# Nanobody edits at the interface with a Listeria booriae DNA-binding protein

The target is a DNA-binding protein from Listeria booriae.

Target sequence: MERDKVQQVLKEHILTTAEARAITNQSPQAFKNAVLEKRILPIYHHERVRLFWKEDVLKYAAEVKKRKAETFGDS

Starting nanobody, numbered sequentially rather than by an antibody scheme: QVQLQESGGGVVGPGGSLRLACAFSGRTSSVSLVAWFRQTPGEERDFVAAIILEREITSYGDFVEGRFTITRDNAKNTVNLQMNFLKPEDTADYYCAAVEIRGLNNLRFYWGQGTQVTVSS

All structures and outcomes here are computed, and none rests on a measurement.

## The CDR loops along the target's helical face

Round 1 tests I101P in the binder's CDR3, where the isoleucine rests against target L10. The computed result is weaker binding, so the starting design remains the baseline. The variant cannot be placed reliably on the target, leaving its contacts unknown. Proline may restrict the loop's backbone unfavorably.

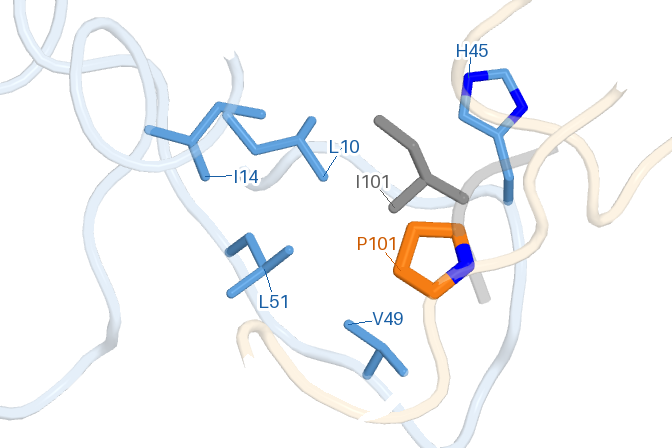
I101P near target L10, I14 and L51, with the old side chain in gray, the new one in orange and target residues in blue. Here and below, any dashes link polar atoms that lie close in one sampled model; the text goes by what most predictions agree on, which may be fewer bonds.

Round 2 makes the edit I57Y in CDR2, replacing an isoleucine that touches target H13. Adding it should tighten binding, and it joins the baseline. The tyrosine lies against target H13 and W53 and hydrogen-bonds to E55. A ring tipped with a hydroxyl probably suits this patch, where aromatic and acidic side chains meet.

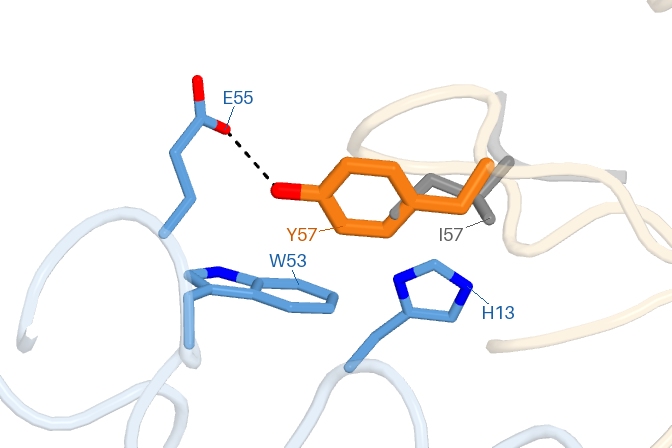
I57Y beside target H13, W53 and E55.

Round 3 introduces L104Y in CDR3. The leucine contacts target L10, I14 and L51, and its backbone hydrogen-bonds to Q7. Engagement of the target is predicted to wane, so leucine stays. The tyrosine keeps target L51 but trades the other partners for K11 and T16, suggesting that the ring fits the aliphatic patch poorly.

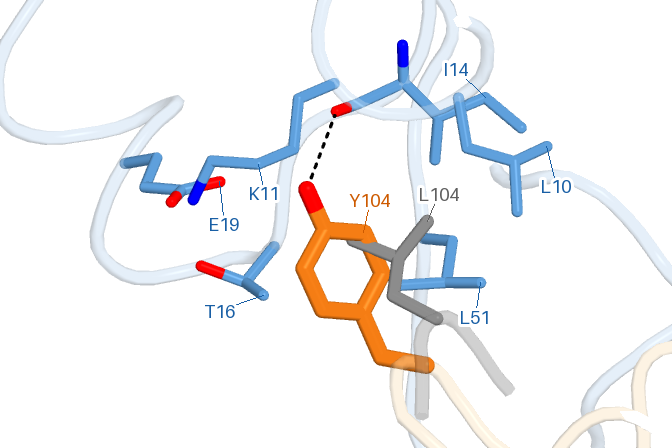
L104Y among target L10, K11, I14, T16 and L51.

Round 4 tries L33M in CDR1, where the leucine meets target V6 and L10. In the modelled complex, the variant binds less favorably than the baseline and is dropped. Methionine retains those partners and adds target V9, so the contacts do not explain the result.

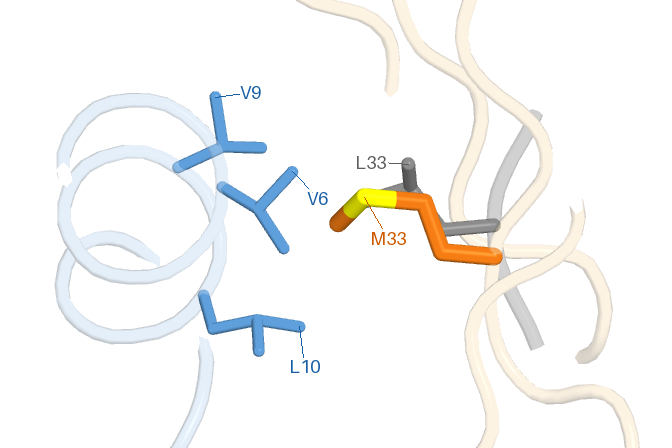
L33M beside target V6, V9 and L10.

Round 5 combines Y57I/I101R/N105D. Binder Y57 engages target H13, W53 and E55, while in CDR3, I101 touches target L10 and N105 hydrogen-bonds to target Q7. Weaker binding is computed, and the baseline stands. Binder D105 keeps its bond and adds a salt bridge to target K11 and a backbone hydrogen bond to R3. However, I57 lacks the bond to target E55, R101 only grazes target L10 and I14, and binder L104 loses target Q7 and I14. A charge beside the hydrophobic patch may be costly, though this round does not isolate it.

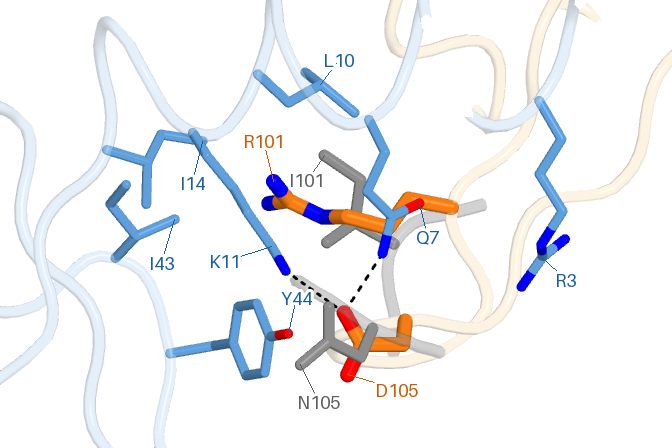
I101R and N105D with target R3, Q7, L10, K11 and I14.

Round 6 examines L107I in CDR3, at a leucine lying against target V6, Q7 and L10. This edit should weaken binding and is not kept. The isoleucine gains a backbone hydrogen bond to target R3 but loses L10. Elsewhere, binder A50 picks up target V9, and binder L104 leaves target I14. Branching nearer the backbone may fit the helix less well.

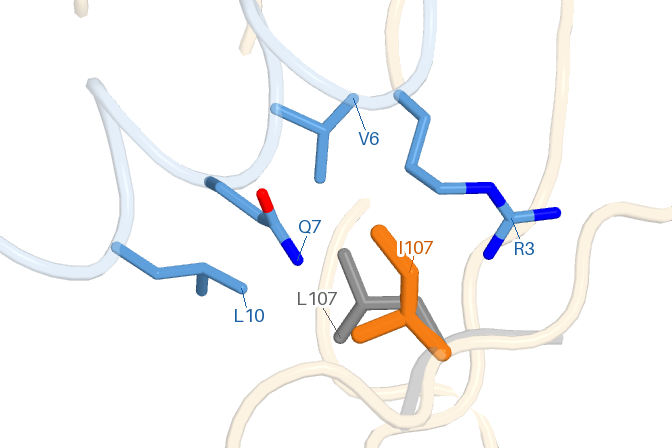
L107I beside target R3, V6, Q7 and L10.

## CDR2, its neighboring loops and the surface around target W53

Round 7 places S59L in CDR2, where the serine sits against target V9. Predicted engagement falls steeply, and serine is retained. The binder shifts, bringing L59 to target H13 and W53. Although new contacts form at target I43, Y44 and D56, binder L33, F37 and F47 lose target V6, E2 and K5, respectively. The original arrangement may leave too little room for leucine.

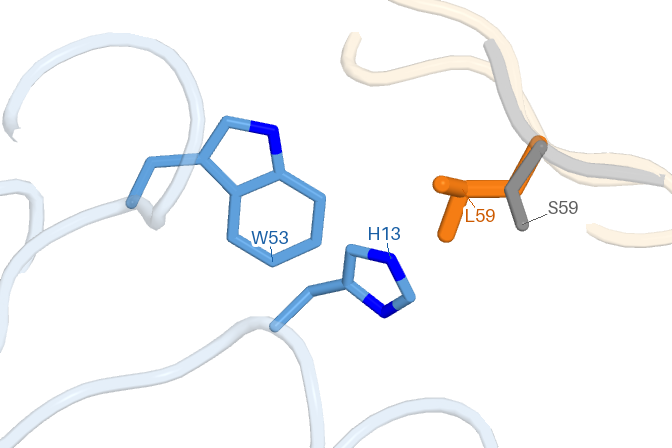
S59L near target H13 and W53, with the old binder laid onto the new pose.

Round 8 changes each CDR with S32D/R55W/G103K. Binder S32 and G103 only brush target Y44 and L51, respectively, whereas R55 lies on target W53 and forms salt bridges with E55 and D56. The variant is modelled to bind far less favorably than the baseline and is discarded. No dependable structure emerges to explain this. Removing the charge that pairs with the acidic residues is one possible contributor.

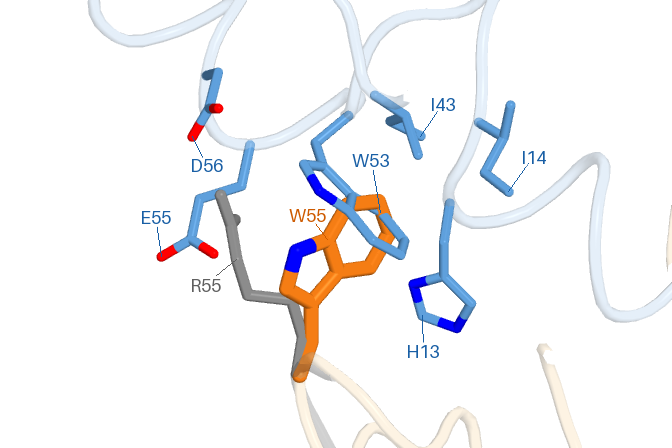
R55W near target W53, E55 and D56, with the variant laid onto the earlier design's pose.

Round 9 tests S32R/L33F/L107N. Binder S32 skims target Y44, L33 contacts target V6 and L10, and L107 covers target V6, Q7 and L10. Computed binding is much weaker, so the baseline holds. In a shifted pose, R32 meets target W53, F33 spans target V9, L10, H13 and W53, and N107 keeps only target L10. Binder E44 gains a salt bridge to target K5, but framework F37 and F47 lose target E2 and K5. Replacing the leucines with bulkier or polar residues plausibly unsettles the helix contact, though the individual effects are unresolved.

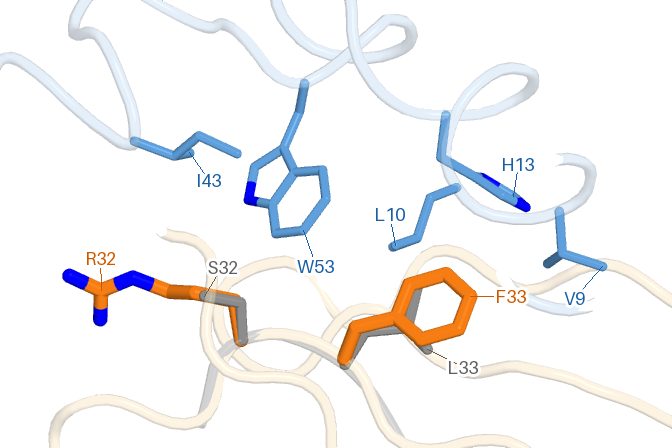
L33F and S32R near target V9, L10, H13 and W53, with the old binder laid onto the new pose.

Round 10 applies A50S/R55W/Y57W within CDR2. Binder A50 scarcely reaches target V9, R55 engages target W53, E55 and D56, and Y57 engages target H13, W53 and E55. Together the edits should weaken binding, and none is carried forward. The pose moves, with S50 still marginal. Binder W55 keeps the arginine's partners and hydrogen-bonds to target D56, but cannot form salt bridges. Binder W57 retains only target H13, and L104 loses target I14 and L51. Larger rings apparently do not make up for the lost interactions.

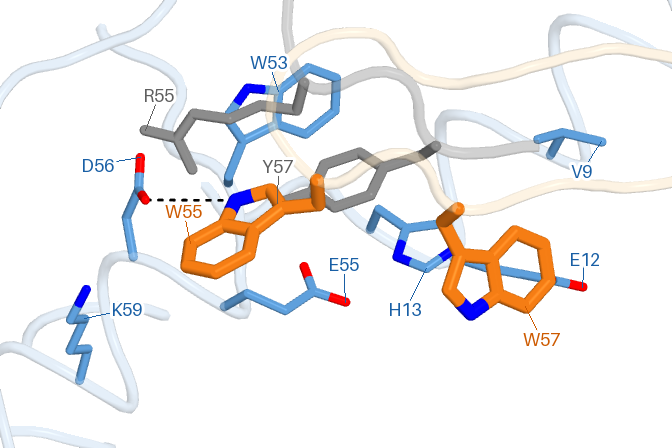
R55W and Y57W with target H13, W53, E55 and D56.

Round 11 brings together Y57I/I101L/N105P. Beforehand, binder Y57 contacts target H13, W53 and E55, I101 touches target L10, and N105 bonds to target Q7. Engagement is expected to decline, leaving the baseline in place. Binder L101 reaches target L51 and makes a backbone hydrogen bond to Y44, while the P105 backbone bonds to target R3 and Q7. Against this, I57 cannot bond to target E55, and binder L104 loses target Q7, I14 and L51. These losses may outweigh the gains.

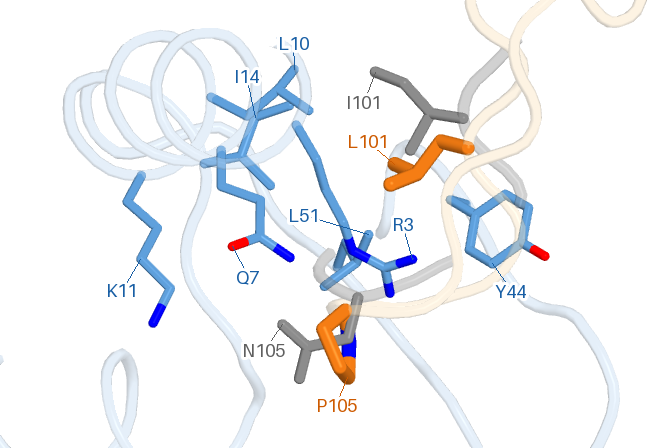
I101L and N105P with target R3, Q7, L10, Y44 and L51.

Round 12 tests Y57Q alone, replacing the tyrosine that lies on target H13 and W53 and bonds to E55. Modelled binding is far less favorable than the baseline's, so tyrosine remains. The variant's placement is too uncertain to assign contacts. Since glutamine can also donate hydrogen bonds, the result suggests that polarity without the ring's packing surface is insufficient.

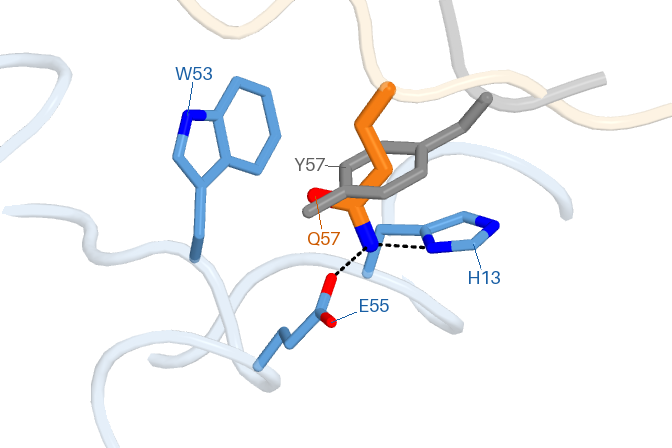
Y57Q beside target H13, W53 and E55.

## The hydrophobic patch and its polar borders

Round 13 combines S32R/I101M/N105D. Binder S32 lightly touches target Y44, I101 rests on target L10, and N105 hydrogen-bonds to target Q7. Tighter binding is computed, and the variant becomes the baseline. R32 hydrogen-bonds to the backbone of target Y44, M101 spreads across target L10, I14 and L51, and D105 keeps target Q7 while forming a salt bridge with K11. Binder L33 also gains target V9, and L104 gains target K11. Fuller hydrophobic coverage and complementary polar contacts probably contribute, but no edit can be credited alone. S32R and N105D each also occur in a combination predicted to weaken binding.

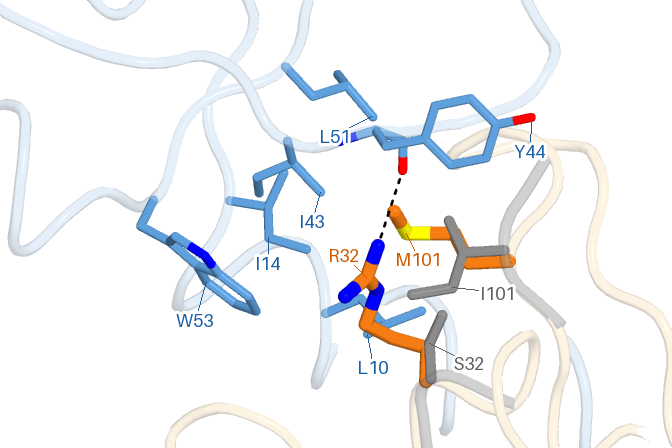
I101M and S32R with target L10, I14, Y44 and L51.

Round 14 makes the edit R55Y in CDR2, where the arginine lies on target W53 and pairs with E55 and D56. Adding it should make binding much weaker, and arginine stays. The tyrosine touches target W53 and E55 without salt bridges. As the pose changes, binder Y57, M101 and D105 lose target W53, L10 and Q7, respectively. Consistent with the tryptophan variants, positive charge here seems to help position the binder.

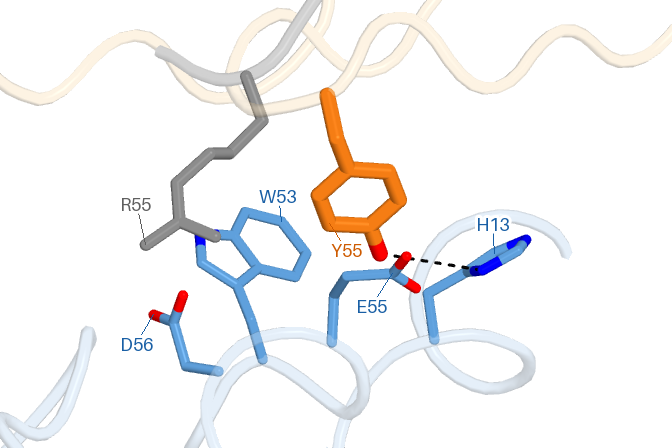
R55Y beside target H13, W53, E55 and D56.

Round 15 tries R32A/Y57I/D105S. Binder R32 bonds to the backbone of target Y44, Y57 engages target H13, W53 and E55, and D105 links to target Q7 and K11. Predicted engagement diminishes, so the baseline is retained. A32 has no stable partner, I57 keeps only target H13, and S105 hardly reaches target Q7 and K11. The combined loss of polar interactions is a likely cause, with each edit's share unknown.

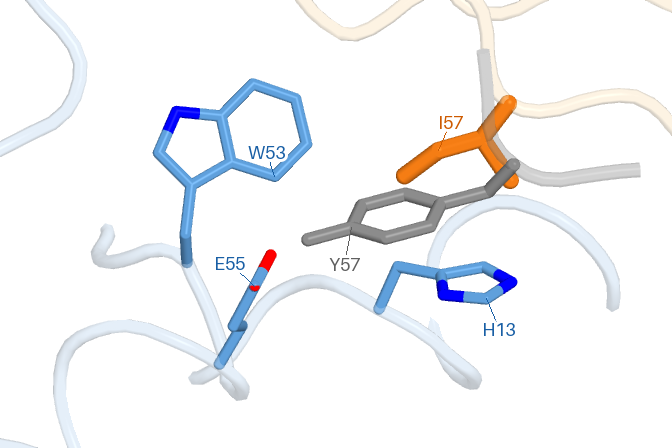
Y57I near target H13, W53 and E55.

Round 16 introduces R102K in CDR3, where the arginine makes a backbone hydrogen bond to target H45. In the modelled complex, the variant binds about as favorably as the baseline, which is kept. The lysine lacks that bond and only brushes target E47, suggesting that this loop contact contributes little.

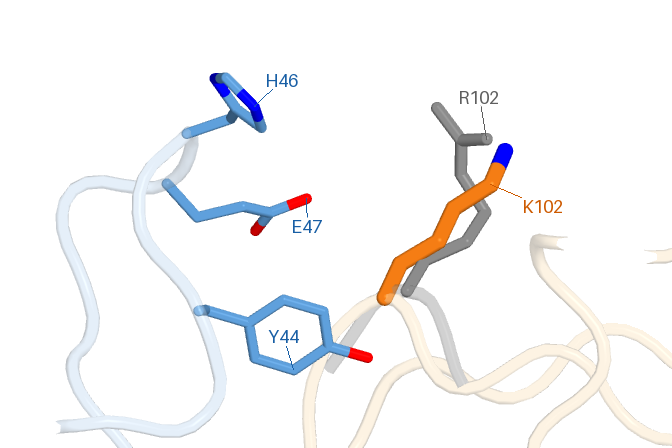
R102K near target Y44, H46 and E47.

## The interface as a whole

The best design carries S32R/I57Y/I101M/N105D and is predicted to bind far better than the starting nanobody, with moderate confidence in the modelled interface.

Final sequence: QVQLQESGGGVVGPGGSLRLACAFSGRTSSVRLVAWFRQTPGEERDFVAAIILEREYTSYGDFVEGRFTITRDNAKNTVNLQMNFLKPEDTADYYCAAVEMRGLDNLRFYWGQGTQVTVSS

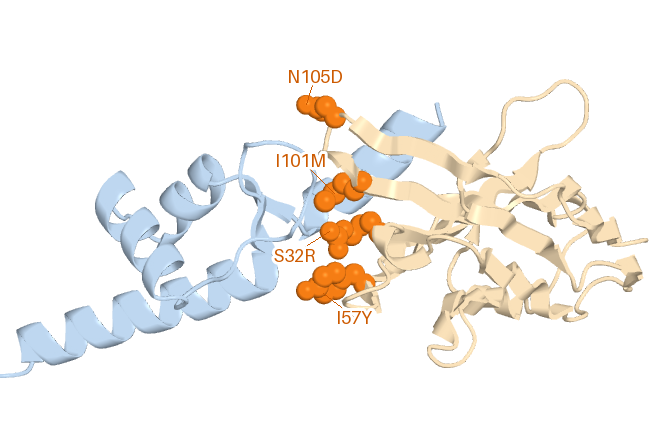
The final complex, with the target in pale blue, the binder in pale orange and side chains that differ from the start as orange spheres.

The predictions favor nonpolar, nonaromatic side chains over target V6, L10, I14 and L51: leucines at binder positions 33, 104 and 107, with methionine at 101. Binder F37, R45, F47, F109 and W111 contact the start of the target helix, although no edit tests them. In CDR2, the preference is for arginine at 55 opposite target E55 and D56, tyrosine at 57 across target H13, W53 and E55, and a small residue at 59. Binder R32 and D105 supply polar links to target Y44, Q7 and K11, and are favored as a set with M101.

The predictions disfavor neutral aromatics at binder position 55, loss of the tyrosine at 57, extra bulk at 59 or 104, and proline at 101. Even the conservative L33M and L107I are expected to weaken binding, so side-chain shape appears to matter along the helix as well as hydrophobicity.